# Side-chain replacements in a minibinder for a Nonomuraea glyoxalase-family protein

The target belongs to the glyoxalase/bleomycin resistance protein/dioxygenase superfamily and comes from Nonomuraea.

Target sequence: MHTTLIVIYTDRLQECTDFYTSVGLPLQIEQHGNGPEHYATELGTTLFELYPTSERRPATGSLRLGFRIPDHAVARELPPGRHLLTDPDGRTVALEIIKETTRRTA

Starting 90-residue minibinder: SVIEELERLLEEVKERVDRILNAEEEHDEDDMHLIDMLFIAARRYIAARAAGDRGAEEEAVRKFADYASELKNRRLAEAFFDFLREILRV

Co-folded model of the target and the binder:
């Protein structure tokens, strides 16, 4: 069992994109047809998206997210270990920064 | 170069997809998310080709084909399968 899709609707699209990119999510801009510009990335098997709000899709609001990210992907000056951050909309993001090590594949 | 040709083909399918979507008044939400997955897989394929990473190439193609087969819109599916066939010839 695994998550396949998460969509966050936000009035602060660029601020949220900058935040999640800074913590290591490789978000890419997407736009299809006359639809809204949005940001997306695939995290393992999960499509993670940031969308602007619309009349049909109000802001997602409260949500707590956790990510486990290798240290080289994080643009912020944070040491390895656990951190609680707040995104631009006030969501708690639990970030576990993993110091990348040489692991035996056996 | 091979990478320049792959990027050109990617731009062509983006334009074709936009034309299909703009000709229709309603879009299936599942298809819209599949389109995002398809473009992510396509970009991963191009990156894998640039890096010479055959394992990543094969995985990107497999995901792309799976996502394209899930599309409900026939015109979208045709566009993405045409693209898949074109990039595999490059």

The structures and binding effects described here all come from computation, not experiment.

The site spans a set of target strands and a loop containing H32, G33 and N34. The strands display hydrophobic L5 and L47 alongside acidic E30, E42 and E49. The binder's first helix meets the loop, its second lies across the strands, and its third reaches target E42.

Each variant is compared with the parent sequence, meaning the best design so far. Replacements are always in the binder.

## M37Y

M37Y scores about level with the parent sequence. In helix 2, the methionine rests against target L47. Tyrosine keeps that contact, touches target E42 and hydrogen-bonds to the target backbone at T4, T45 and L47. Binder K63 gains a bond to the backbone of target G44, while binder I40 loses touch with target E42. Added hydrogen bonds need not improve a prediction, perhaps because polar groups must shed water to form them.

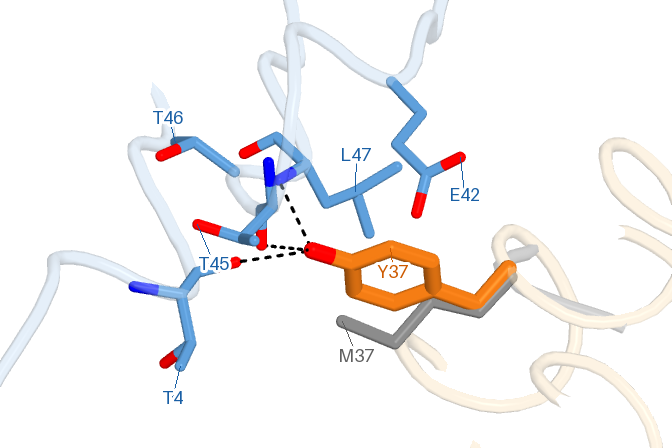
M37Y near target T4, E42, T45 and L47, with the old side chain in gray, the new one in orange and target residues in blue. Dashes in these pictures mark polar contacts in a single prediction; only those that persist from model to model count as bonds in the text.

## D18E, I35V and R44E

Together, D18E, I35V and R44E are predicted to be harmless, though no help. The longer acid at 18 still touches target G33 but drops the hydrogen bond to its backbone, and valine preserves the contact with target H32. Reversing the charge at 44 ends that position's interactions with target E42. Elsewhere, binder E24 and H27 gain bonds to target N34, while binder E29 trades its salt bridge with target R57 for a bond to target S54. Gains may be offsetting losses, and the parent sequence stays.

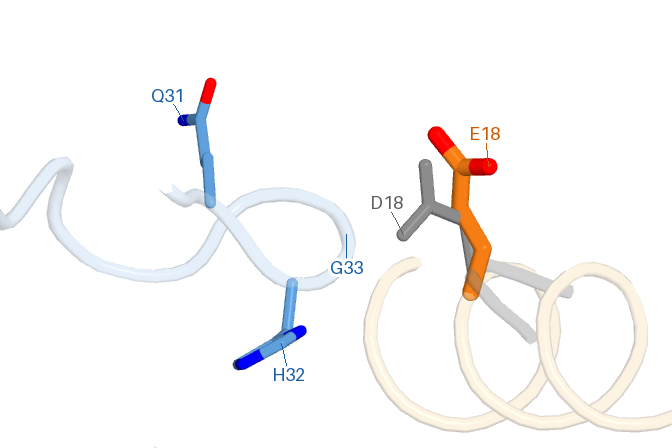
D18E beside target Q31, H32 and G33.

## D36W

Predicted binding is far weaker with D36W. The aspartate, in helix 2, hydrogen-bonds to target H32 and H38 and fits against target H38 and L47, despite the nearby negative charges of target E30 and E49. With tryptophan, the model cannot place the binder reliably. A large ring probably neither fits this space nor reproduces the bonds to the histidines.

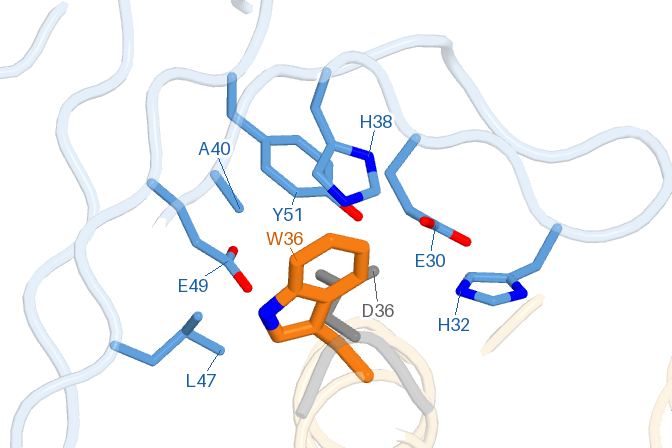
D36W among target E30, H32, H38, L47 and E49.

## H33Y

H33Y makes little difference to predicted binding and is not kept. The histidine touches target L5 and hydrogen-bonds to target E49. Tyrosine gives up both and leans on target L47 instead, while binder M37 picks up a contact with target E42. The particular bond to target E49 thus appears replaceable.

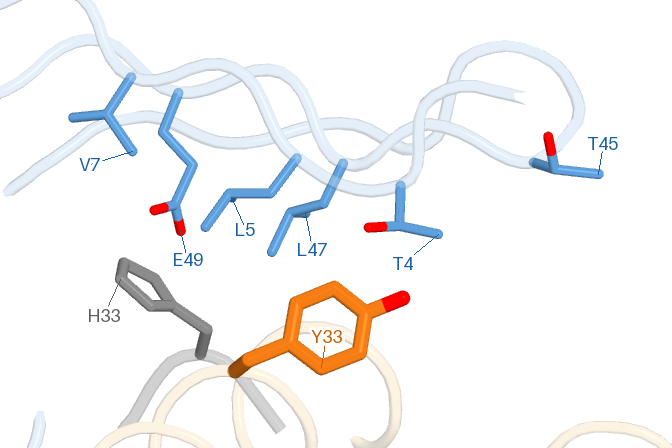
H33Y near target L5, V7, L47 and E49.

## L21R

The predicted effect of L21R is neutral, so leucine stays. In helix 1, it covers target H32 and G33. Arginine retains the H32 contact and bonds to that residue's backbone, but leaves G33. The exchange of a packing contact for a polar one seems roughly even.

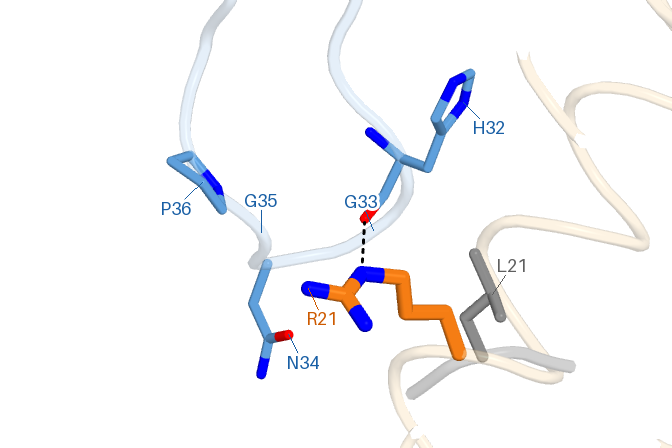
L21R beside the target loop from H32 to P36.

## H33E

H33E scores below the parent sequence. Its placement on the target is uncertain, so new contacts cannot be read. Glutamate would put a negative charge where histidine bonds to target E49, and it lacks a ring to lay against the nearby leucines. Either could explain why it fares worse than tyrosine.

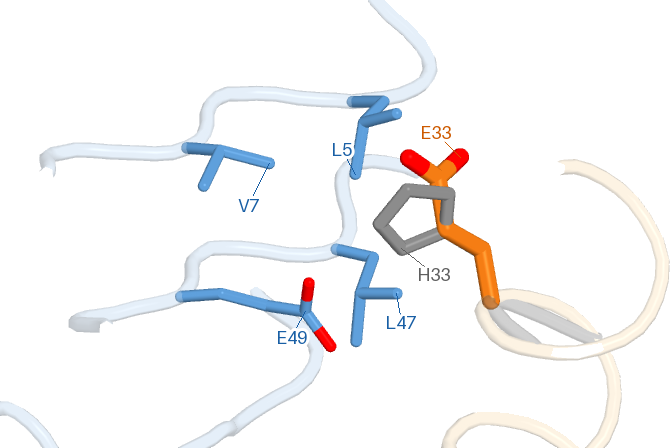
H33E laid onto the earlier design's pose, near target L5, V7, L47 and E49.

## D36K, I40M and R43Q

The combination of D36K, I40M and R43Q is predicted to be very harmful, and yields no dependable binding pose. Lysine might seem suited to the acids around position 36, but it removes the aspartate that bonds to the target histidines. The variant also alters the isoleucine lying against target T41 and E42 and removes the arginine paired with target E30. The damage cannot be assigned to any one replacement.

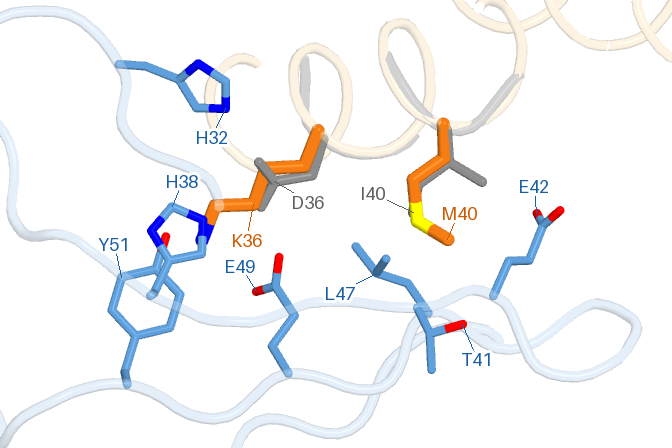
D36K and I40M laid onto the earlier design's pose, near target H32, H38, T41, E42 and E49.

## N22S, I35E and R43M

With N22S, I35E and R43M, the design scores far below the parent sequence, and its docking is unresolved. Serine may be too short to reproduce the asparagine's bonds to the side chain and backbone of target N34. Glutamate puts a charge where isoleucine touches target H32, and methionine cannot form a salt bridge with target E30. Any of these could contribute.

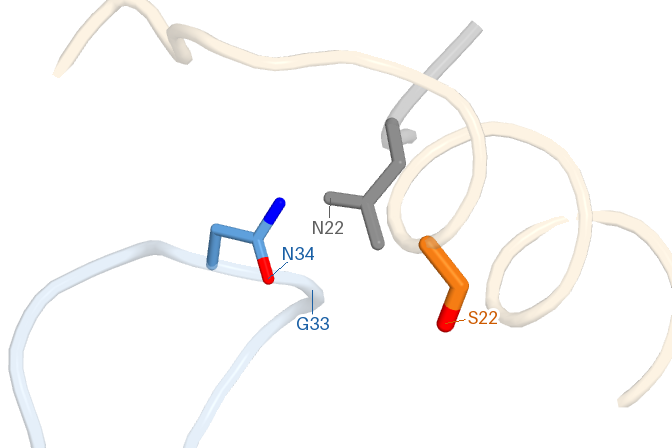
N22S next to target G33 and N34.

## D36E

D36E has a strongly negative predicted effect. The charge is unchanged and the side chain is only one methylene longer, yet the model finds no convincing complex. Taken with tryptophan, this suggests that size and reach matter here. Aspartate meets target H32 and H38, whereas glutamate may overshoot them or push its charge toward target E30 and E49.

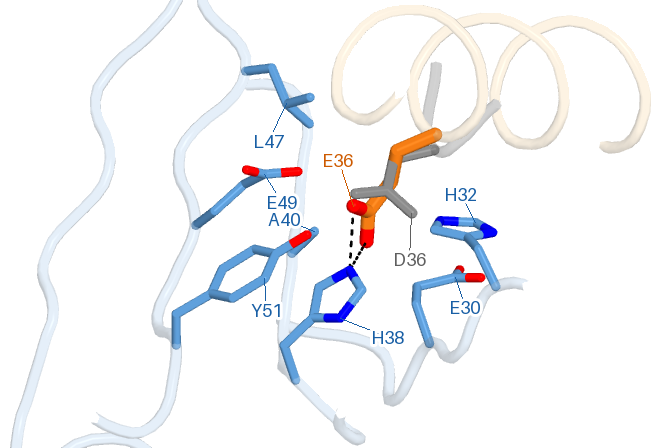
D36E surrounded by target E30, H32, H38, L47 and E49.

## D18I, L21H and H33M

Predicted binding is much weaker for D18I, L21H and H33M together, with no trustworthy pose to inspect. Isoleucine cannot make the side-chain bond to the backbone of target G33, histidine changes the surface covering target H32, and methionine removes the ring beside target L5 and E49. Each position has tolerated a different replacement, so either these particular residues or their combined losses may be responsible.

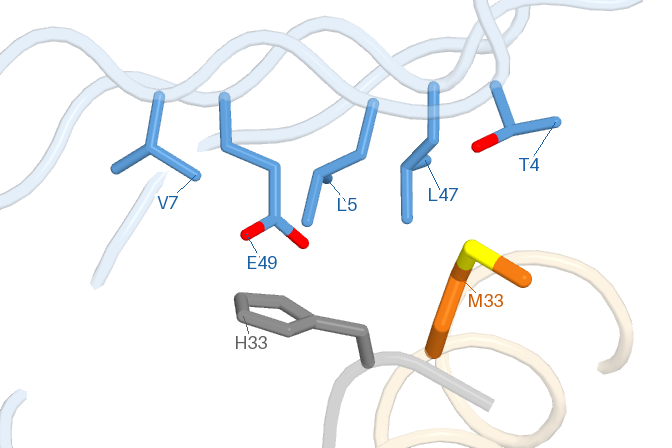
H33M near target L5, V7, L47 and E49.

## R43F

R43F is predicted to be harmful, and leaves the binder's position in doubt. Phenylalanine cannot replace the arginine's salt bridge with target E30. This replacement is made alone, so it supports a role for arginine here, plausibly in balancing the acid that lies close to binder D36.

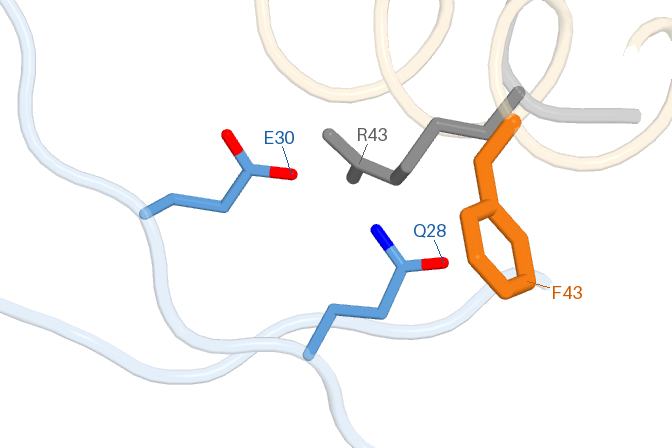
R43F facing target Q28 and E30.

## E57A

E57A scores above the parent sequence and takes its place. Neither residue at this helix 3 position makes lasting contact with the target, although binder R43 gains a hydrogen bond to target Q28. Alanine favors helices, and removing an acid may help against an acidic site, but the contacts do not establish the cause.

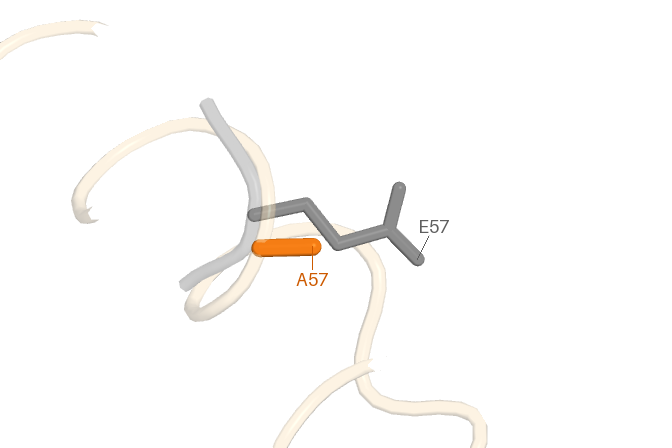
E57A, with no target residue close enough to be drawn.

## M37L

Added to E57A, M37L has a positive predicted effect and is carried forward. Leucine maintains the methionine's contact with target L47 and also reaches target E42. Tyrosine touches both as well without a gain, so the advantage may lie in leucine's compact, nonpolar shape, which brings no hydroxyl to bury.

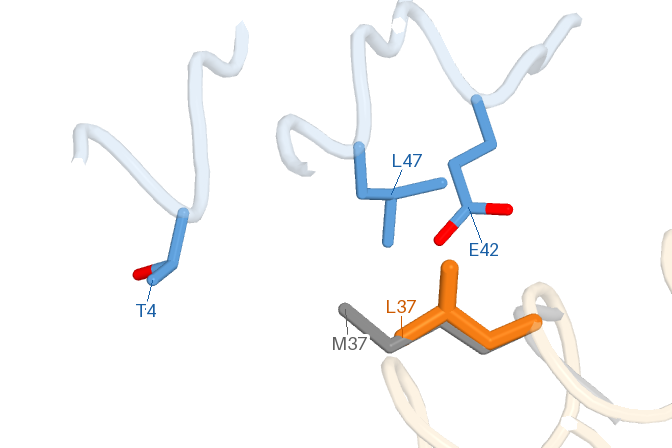
M37L near target T4, E42 and L47.

## I35L, A42G and R44K

Predicted binding is stronger with I35L, A42G and R44K, and all three join the parent sequence. Leucine continues the contact with target H32, which binder M32 now touches too. Binder position 42 stays clear of the target as either alanine or glycine. Lysine preserves the salt bridge with target E42 but loses the arginine's bond to its backbone. A closer fit around target H32 could explain the gain, though no replacement is tested separately.

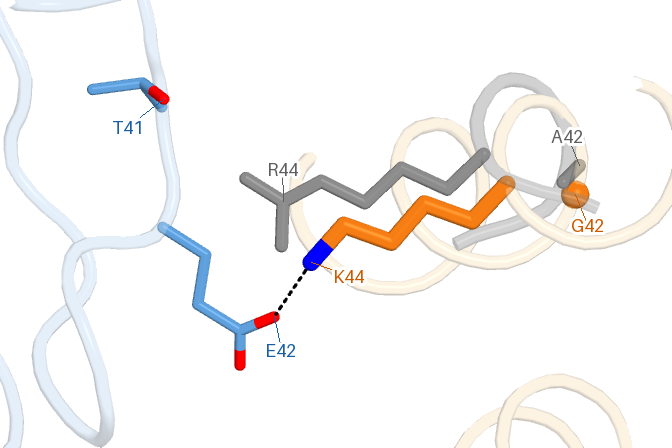
R44K and A42G near target T41 and E42.

## H27Y, D66S and E70R

H27Y, D66S and E70R together score about the same as the parent sequence and are not adopted. Position 27 is in a binder loop and the others are in helix 3. None engages the target consistently, before or after. Binder M32 loses its contact with target H32 at no evident net cost.

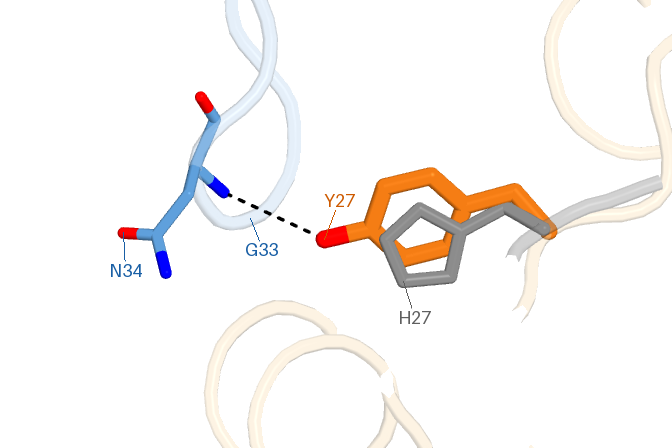
H27Y near target G33 and N34.

## D66S

On its own, D66S scores below the parent sequence. Neither aspartate nor serine holds a target contact, so the interface offers no explanation. The preceding variant's other replacements may have masked the loss. Removing an acid from the binder is evidently not always predicted to be helpful.

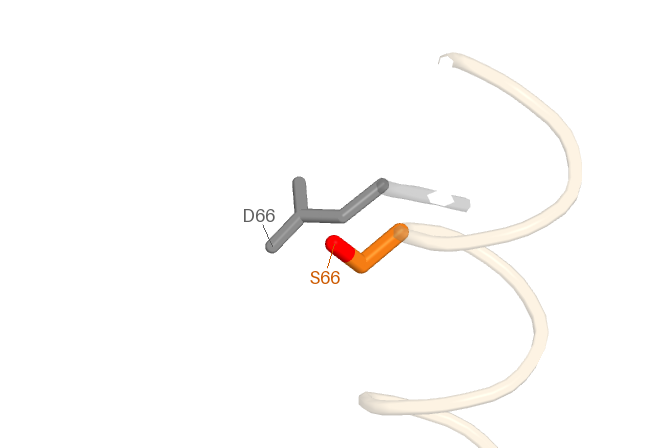
D66S, with no target residue near enough to appear.

## The resulting design

The best design carries I35L, M37L, A42G, R44K and E57A. It scores far above the starting sequence, and its interface is modelled with confidence.

Final sequence: SVIEELERLLEEVKERVDRILNAEEEHDEDDMHLLDLLFIAGRKYIAARAAGDRGAAEEAVRKFADYASELKNRRLAEAFFDFLREILRV

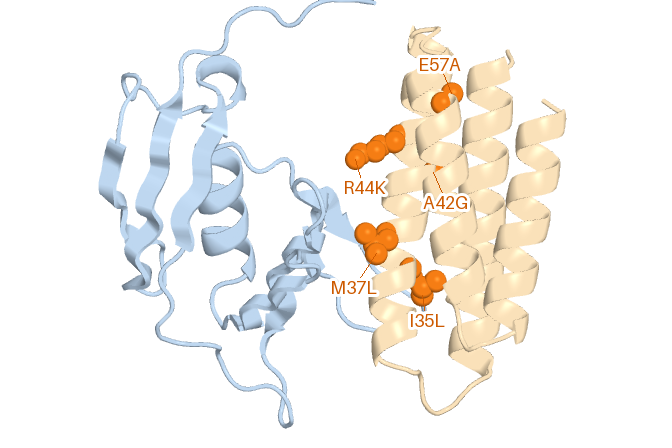
The final complex, with the target in pale blue, the binder in pale orange and side chains that differ from the start as orange spheres.

## What this target wants from a binder

The predictions favor a central helix with aspartate at 36, bonded to target H32 and H38, and arginine at 43, reaching target E30 and Q28. Leucine is preferred at 37, against target L47 and E42. At 33, histidine or tyrosine can meet the strand leucines.

Around target H32, the best model places the hydrophobic binder residues L21, M32, L35 and F39, while binder D18 and N22 hydrogen-bond to the adjoining loop. Target E42 is met by binder I40, K44, K63 and Y67, although the positive charge at 44 is dispensable in one combination.

The predictions argue against enlarging D36, even to glutamate, and against an acid at 33, phenylalanine at 43 or serine alone at 66. They favor alanine at 57, away from the interface, and give no automatic reward for extra hydrogen bonds.